Designing a minibinder for a ChsH2 OB-fold domain

This site on the ChsH2 C-terminal OB-fold domain-containing protein from Pseudomonadota poses a mixed chemical problem. A binder must cover hydrophobic side chains on strands and loops while accommodating the charged groups and exposed backbone among them. All structures here are computed, so every binding effect is a prediction rather than a measurement.

Target sequence: MTEHPQAASALLPQQEYFAHLADGRFMIQRSRSSGEYVFYPRVAAPRTGAQDLEWVAASGRGTVYATTVMRVRPPAAPYNVCLVELEEGPRMMSRVEGIGPEDVQVGMAVRARIIRDDAGEPLVVFEPAGPSDAGIGQGRAAQ

Starting binder, 90 residues: MSKLAKDLLEFADDLERDMVRFIREKILPESNEGALRLAGIEFEEMYQEIIDLDKLEISDELAKILYEDLKRVFKFRFKEMIRHFGHGLN

Folding the sequences together gives this model.
Amino acid sequence: MTEHPQAASALLPQQEYFAHLADGRFMIQRSRSSGEYVFYPRVAAPRTGAQDLEWVAASGRGTVYATTVMRVRPPAAPYNVCLVELEEGPRMMSRVEGIGPEDVQVGMAVRARIIRDDAGEPLVVFEPAGPSDAGIGQGRAAQ
Amino acid sequence: MSKLAKDLLEFADDLERDMVRFIREKILPESNEGALRLAGIEFEEMYQEIIDLDKLEISDELAKILYEDLKRVFKFRFKEMIRHFGHGLN
């Protein structure tokens, strides 16, 4: 990956995102000029058009914005699919693991976890946040 | 910024809201394989609206960047949807 990203590359921002995930880092973008956090990966800030997006570590904290239980034929077990609103503002599609899928509720606090799918590709999922996760204000300085 | 670049920013913002609303109100309540297939059809129709913008003569450099971003983000969202809705089906 070069240190001089070109605006015309359709794959470069998404490649960078997945490279970060492969390194165990959940990174999102932020505009230097407006401070707006951005997800999904792109070249220009969505409100302003500014080409000043930088990668920053996401806190990993979020809130379930919308949720459902995917019911499947046995022997497969039902599972959750949801929209998560990140603490930083963006909403992303994901799922909550580590609790019964029917126990996932709108408004629930969650934290991100990076997993690998069956093809080995990295993916962000969420798990219920413990009470002490809320309000941990330590910024990520070196990600 | 040009009028076209401003229009593309507005279109992308509208599409974002429409997609989030569609997921919340139409896709999530269905919660089955048929609903995912139907949602895929709807997403393809939305993507056709995006690529129909190719009919515009986009000479403005920022507008070109915004147009490519629009296509890139839409495809990423669709792929992400498939990865999560398809999780328990294989």

The binder's first helix sets Ile23 and Leu28 against the target's strands. Its third helix runs from the target loop around Tyr40 to the strand bearing Met93 and Arg95. Each mutant is made from and compared with the current lead, initially this starting design.

1. What does His84→Ser do in the third helix? Predicted affinity holds steady. Histidine lies against target Met93, Ser94 and Leu123 and hydrogen-bonds to Arg95, whereas the small serine reaches only Met93. Binder Glu80 gains a hydrogen bond to the target's Met93 backbone, which may offset the loss.

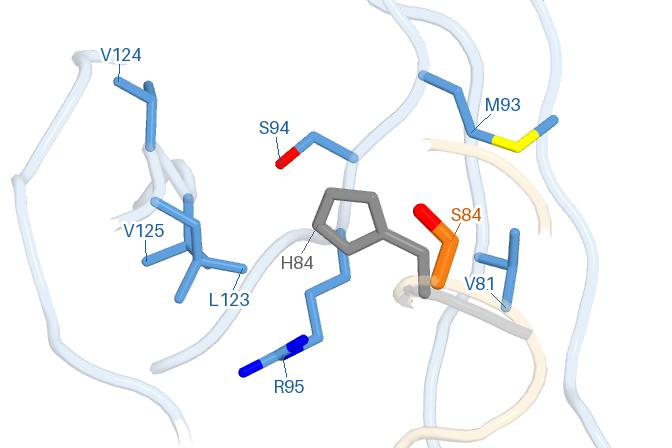
His84→Ser, with the old side chain gray, the new one orange, and target residues including Met93, Arg95 and Leu123 blue. Here and below, any dashes link polar atoms that lie close in one sampled model; the description keeps to bonds found in a majority of the models.

2. How does His87→Trp fare near the end of that helix? It is predicted to be tolerated. Histidine rests against target Tyr79 and Arg95, while the larger tryptophan finds no lasting partner, suggesting that those contacts contribute little.

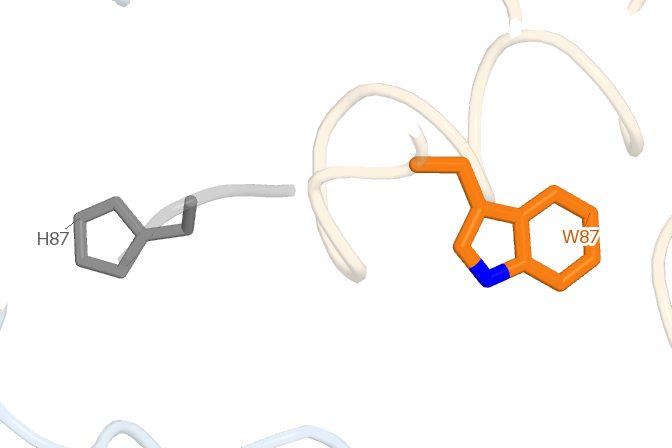
His87→Trp, with the old binder overlaid on the new pose and no target residue near enough to draw.

3. Does Leu89→Met matter in the binder's tail? Predicted affinity is essentially unchanged. Leucine sits against target Val72, and the more flexible methionine only grazes Met70, Val72 and Tyr79. Close packing here appears optional.

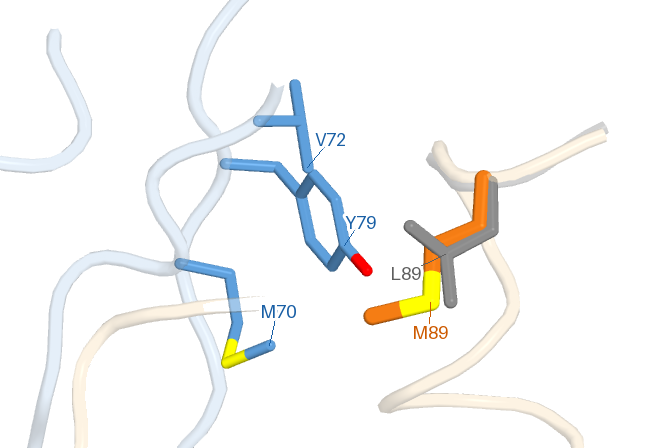
Leu89→Met beside target Met70, Val72 and Tyr79.

4. What follows from His84→Ile, which introduces a branched hydrocarbon? The mutation is predicted to be tolerated. Isoleucine keeps contact with target Met93, Ser94 and Leu123 but cannot supply the hydrogen bond to Arg95. Elsewhere, binder Ser31 gains a backbone hydrogen bond with target Arg71, so some compensation is possible.

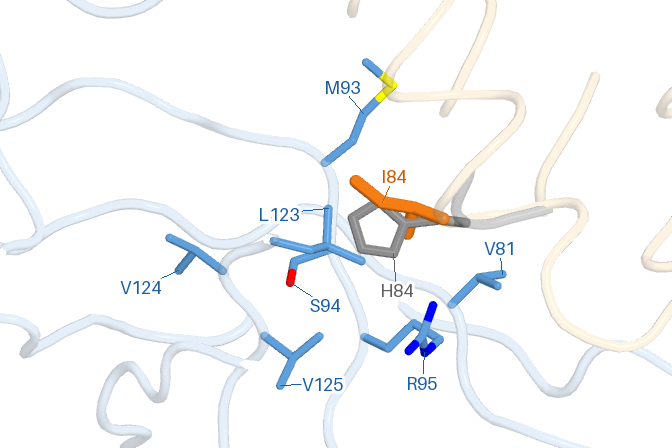
His84→Ile among target Met93, Ser94, Arg95 and Leu123.

5. What happens when Arg83→Met removes a charge from the third helix? Predicted affinity stays level. The salt bridge to target Asp117 and hydrogen bonds to the Glu121 and Pro122 backbone disappear, while contact with Leu123 remains. Polar groups must shed water to pair up, so their net benefit here may be small.

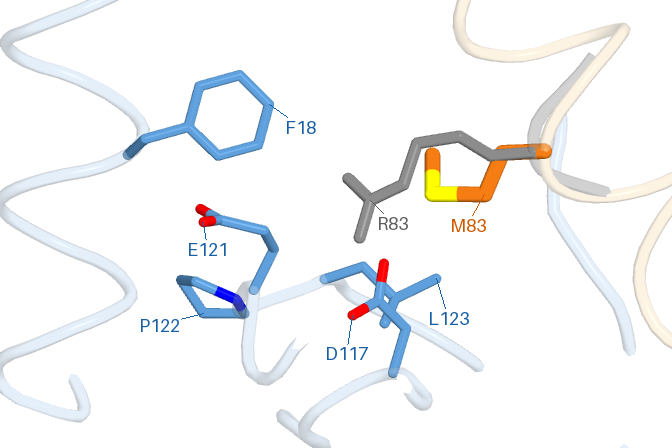
Arg83→Met with target Asp117, Glu121, Pro122 and Leu123.

6. How does the first helix take Leu28→Ser? Predicted affinity falls. Leucine nestles against target Ala66, Thr67, Thr68 and Val81, and its backbone hydrogen-bonds to Thr68. Serine holds none of these contacts, probably because it is too short and polar to cover the patch.

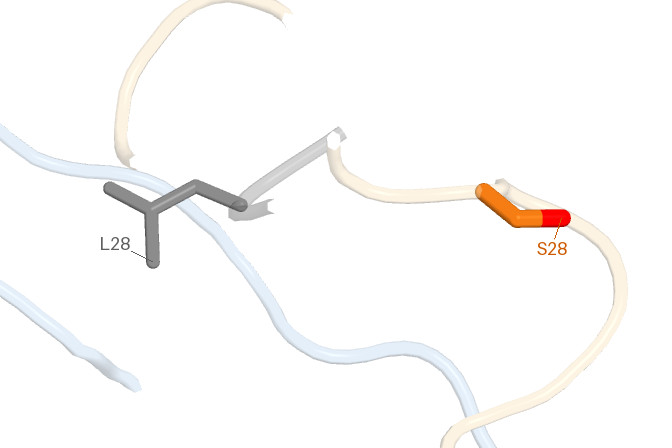
Leu28→Ser, with the old binder superimposed on the new pose and no target residue within drawing range.

7. What is the effect of His87→Tyr? There is little change in predicted affinity. Tyrosine lies against target Tyr79 and Arg95 just as histidine does, so one ring seems to stand in for the other.

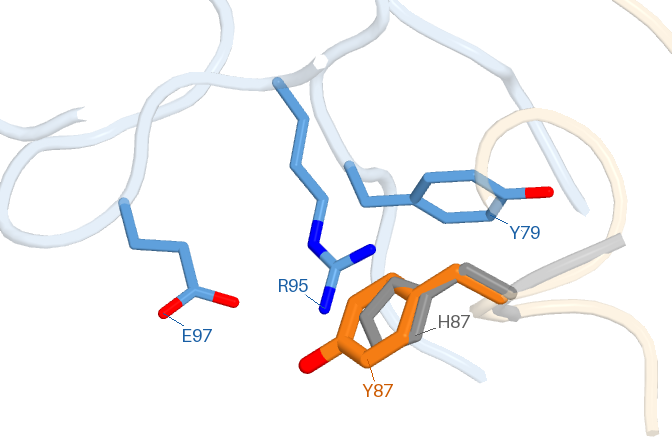
His87→Tyr near target Tyr79, Arg95 and Glu97.

8. What about an aromatic ring in the tail, with Leu89→Phe? This is predicted to be tolerated, and the starting design remains the current lead. Phenylalanine keeps leucine's contact with target Val72. Binder Asn90 gains a hydrogen bond to target Asp118 while some packing elsewhere lapses, with no evident net benefit.

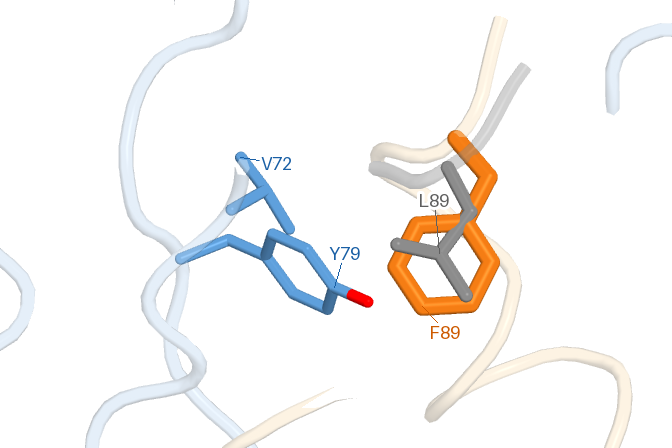
Leu89→Phe beside target Val72 and Tyr79.

9. What does Ser31→Asn do in the loop after the first helix? Predicted affinity rises, and this mutant becomes the current lead. Serine touches target Met70, whereas asparagine makes a backbone-to-backbone hydrogen bond with target Arg71. Asparagine may favor a loop shape that suits this pairing. However, the same bond appears in the His84→Ile mutant without a gain, so it is at most a partial explanation.

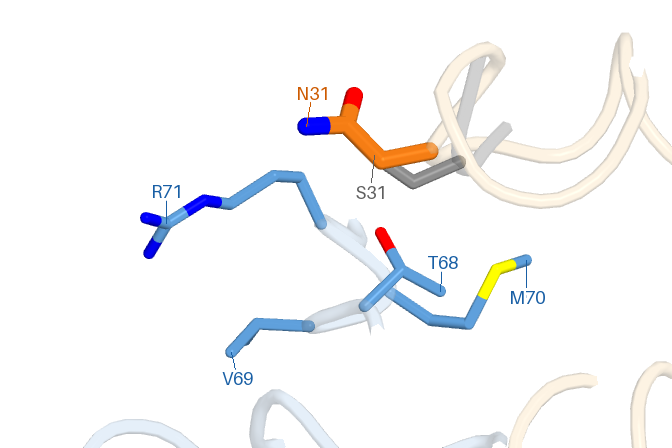
Ser31→Asn alongside target Thr68, Val69, Met70 and Arg71.

10. How does Asn31→Trp compare at the same position? It is predicted to be damaging, so Asn31 stays. Tryptophan leans on target Thr68 and Met70, but the backbone bond to Arg71 is lost, and binder Phe85 loses its own contact with target Met70. The bulky ring appears to displace more useful interactions than it supplies.

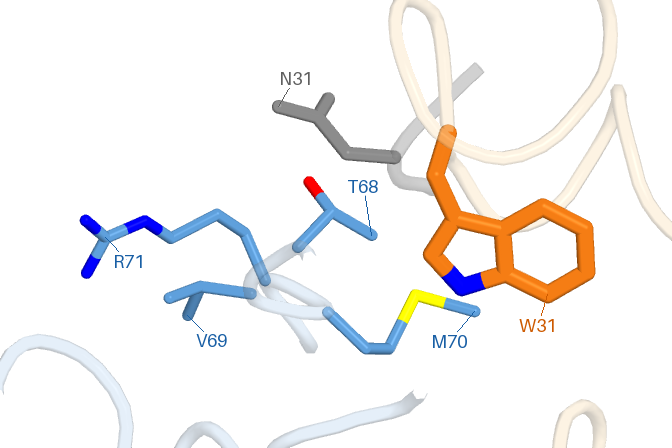
Asn31→Trp with target Thr68, Met70 and Arg71.

11. What does Arg83→Met do with Asn31 in place? Predicted affinity again hardly moves. Methionine preserves contact with target Leu123 while giving up the Asp117 salt bridge and the bonds to the target backbone. Arginine's polar network thus looks dispensable in both backgrounds.

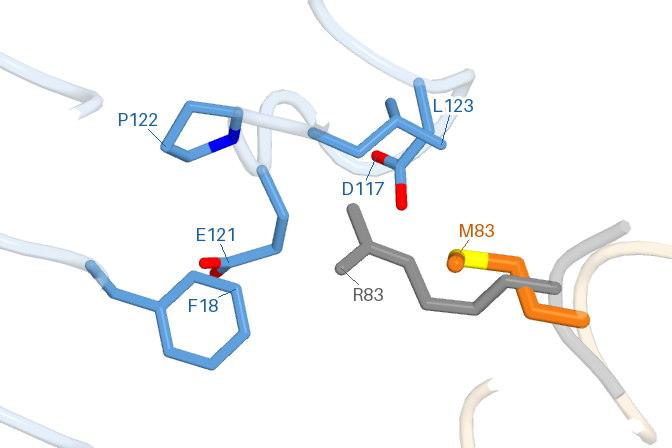
Arg83→Met near target Phe18, Asp117 and Leu123.

12. Does Met1→Ser make a difference at the binder's amino terminus? The mutation is predicted to be neutral. Methionine merely brushes target Thr48, and serine makes no stable contact, so there is probably little to lose.

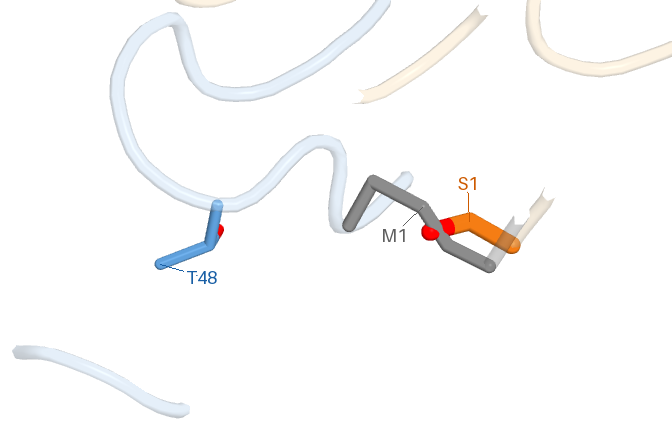
Met1→Ser near target Thr48.

13. What comes of shortening a tail side chain with Leu89→Val? Predicted affinity is about the same. In the current lead, leucine only skims target Val72 and Tyr79, and valine has no consistent partner. Together with methionine and phenylalanine, this suggests a peripheral position.

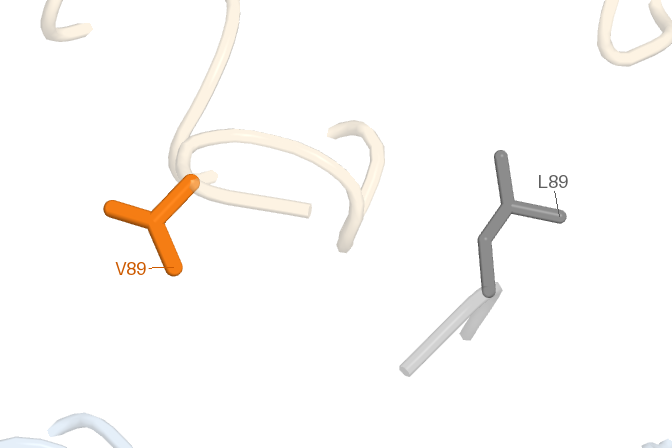
Leu89→Val, with the old binder overlaid on the new pose and no target residue close enough to show.

14. How does Leu28→Tyr affect the design? Predicted affinity falls. Tyrosine retains leucine's contacts, extends to target Cys82 and Leu83, and hydrogen-bonds to the Cys82 backbone. Meanwhile, binder Ile23 loses its contact with target Leu83. The larger ring may crowd its neighbor, a reminder that reaching more of the target need not mean fitting it better.

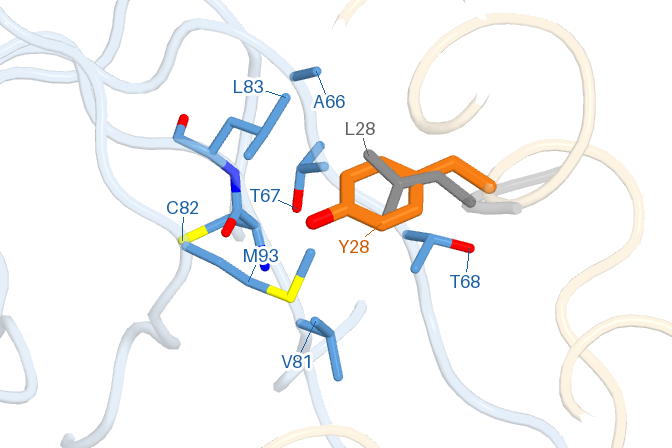
Leu28→Tyr among target Ala66, Thr68, Val81, Cys82 and Leu83.

15. What happens with Phe85→Leu in the third helix? It is predicted to be advantageous, and Leu85 joins Asn31 in the current lead. Both phenylalanine and leucine meet target Met70, Val81 and Met93, and both hydrogen-bond through their backbone to target Tyr79. Binder Leu28 regains contact with target Thr67, while binder His84 loses contact with target Met93. Leucine may fit this hydrophobic patch more comfortably, but the contacts alone do not explain the gain.

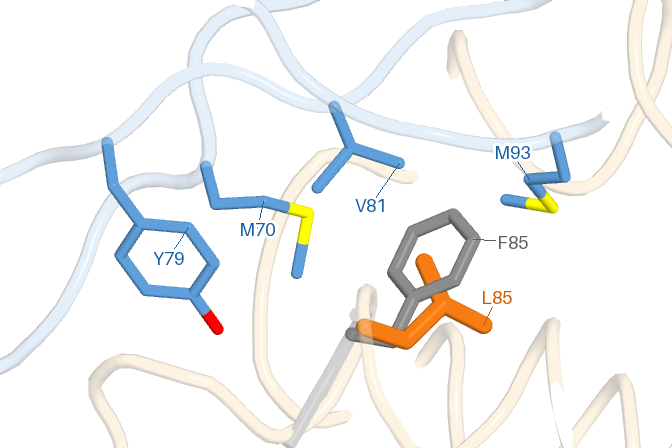
Phe85→Leu against target Met70, Tyr79, Val81 and Met93.

16. What does Lys6→Arg do early in the first helix? It leaves predicted affinity much as it was. The positive charge is conserved, and neither side chain engages the target in a lasting way.

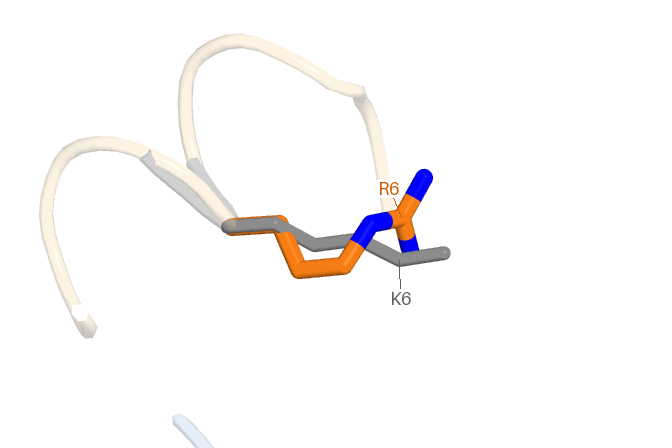
Lys6→Arg, with no target residue near enough to appear.

17. How does His84→Leu fare in the current lead? Predicted affinity falls sharply. Leucine touches target Met93, Ser94 and Leu123 but loses the hydrogen bond to Arg95, and binder Glu80 parts from target Tyr40. The missing bond is not a sufficient explanation, since serine and isoleucine also lack it and are tolerated in the starting design. Leucine's shape may be responsible, or histidine may matter more once Asn31 and Leu85 are present. These mutants cannot separate the possibilities.

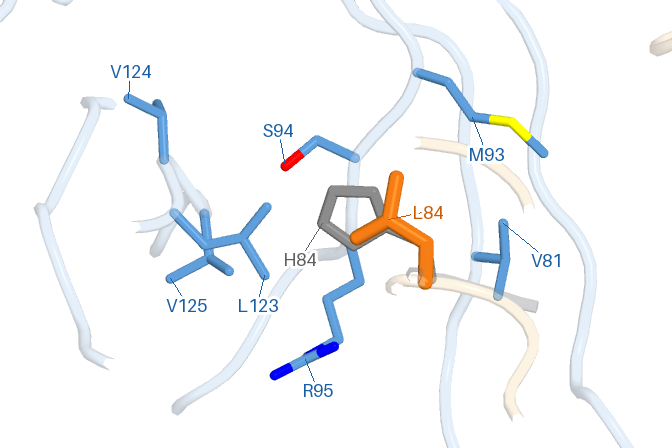
His84→Leu among target Met93, Ser94, Arg95 and Leu123.

18. What results when Leu28→Lys adds a charge to the first helix? The mutation is predicted to be severely damaging. Leucine's packing against target Ala66, Thr67, Thr68 and Val81 shrinks to a glancing touch on Thr68. Binder Arg24 also loses its hydrogen bond to target Tyr65, and binder Glu80 its contact with target Tyr40. Burying a charge on this uncharged patch is probably costly enough to unsettle the wider interface.

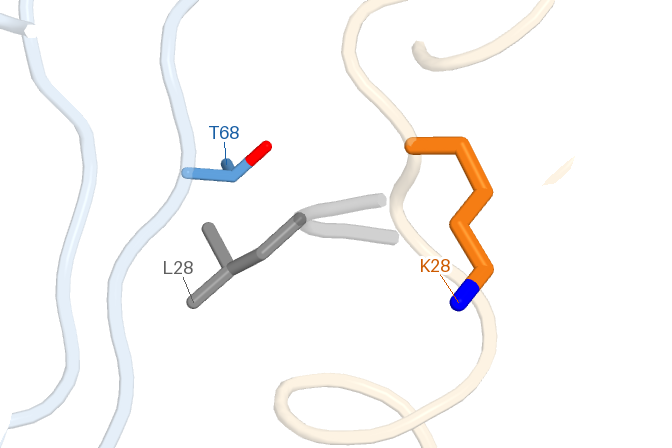
Leu28→Lys near target Thr68, with the old binder superimposed on the new pose.

19. What does Gly88→Tyr do just beyond the third helix? Predicted affinity falls, so Gly88 stays. Glycine lightly touches target Ala76 and Tyr79, whereas tyrosine settles against Met70. Binder Asn31 gains hydrogen bonds, but those from the binder's Leu85 backbone to target Tyr79 and from binder His87 to target Arg95 are lost. Glycine's small size and backbone freedom may let the helix end sit as those bonds require.

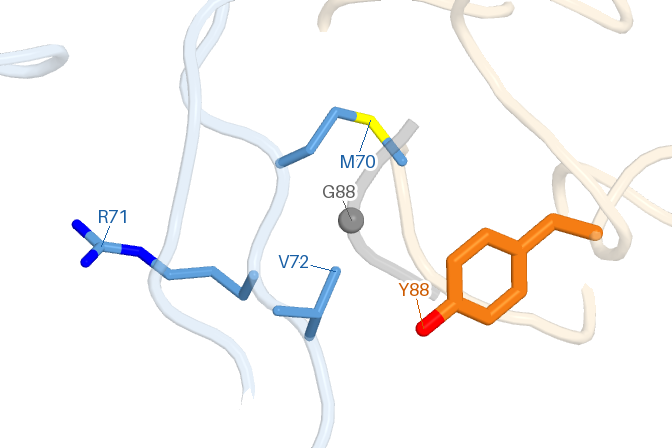
Gly88→Tyr near target Met70, Arg71 and Val72, with the old binder overlaid on the new pose.

The best design overall carries Ser31→Asn + Phe85→Leu. Its predicted affinity is far above that of the start, and its interface is modeled with confidence.

Final sequence: MSKLAKDLLEFADDLERDMVRFIREKILPENNEGALRLAGIEFEEMYQEIIDLDKLEISDELAKILYEDLKRVFKFRFKEMIRHLGHGLN

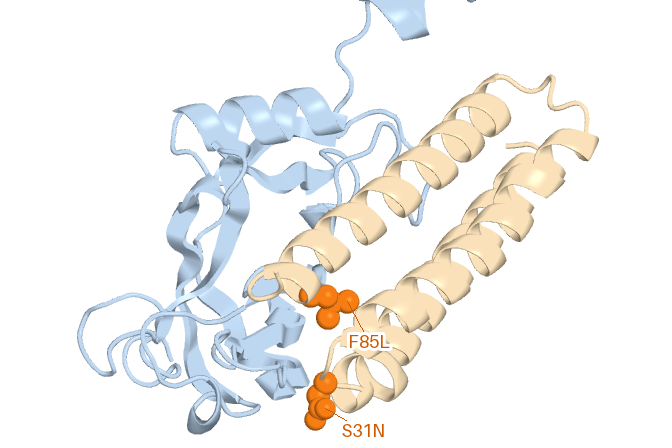
The final complex, with the target pale blue, the binder pale orange and the mutated side chains, Asn31 and Leu85, as orange spheres.

For this target, the predictions favor medium-sized aliphatic side chains over the strands. Binder Leu28 covers target Ala66, Thr68 and Val81, and leucine is preferred to phenylalanine at position 85, against target Met70, Val81 and Met93. Around them, the predictions favor Asn31, whose backbone pairs with target Arg71, along with keeping His84 beside target Arg95 and Gly88 after the helix.

The modeled interface also includes binder Ile23 and Met81 against target Met93, binder Phe76 among target Tyr17, Phe18 and Tyr40, and binder Asp69 bonded to the backbone of target Val43 and Ala44. No mutant tests these residues. Binder positions 1, 6, 83, 87 and 89 accept the substitutions tried without predicted benefit.

The predictions argue against small polar, charged or bulky aromatic residues at position 28, large rings at 31 and 88, and leucine at 84 alongside Asn31 and Leu85. Overall, they favor side chains that fit their patch while leaving neighboring interactions largely intact.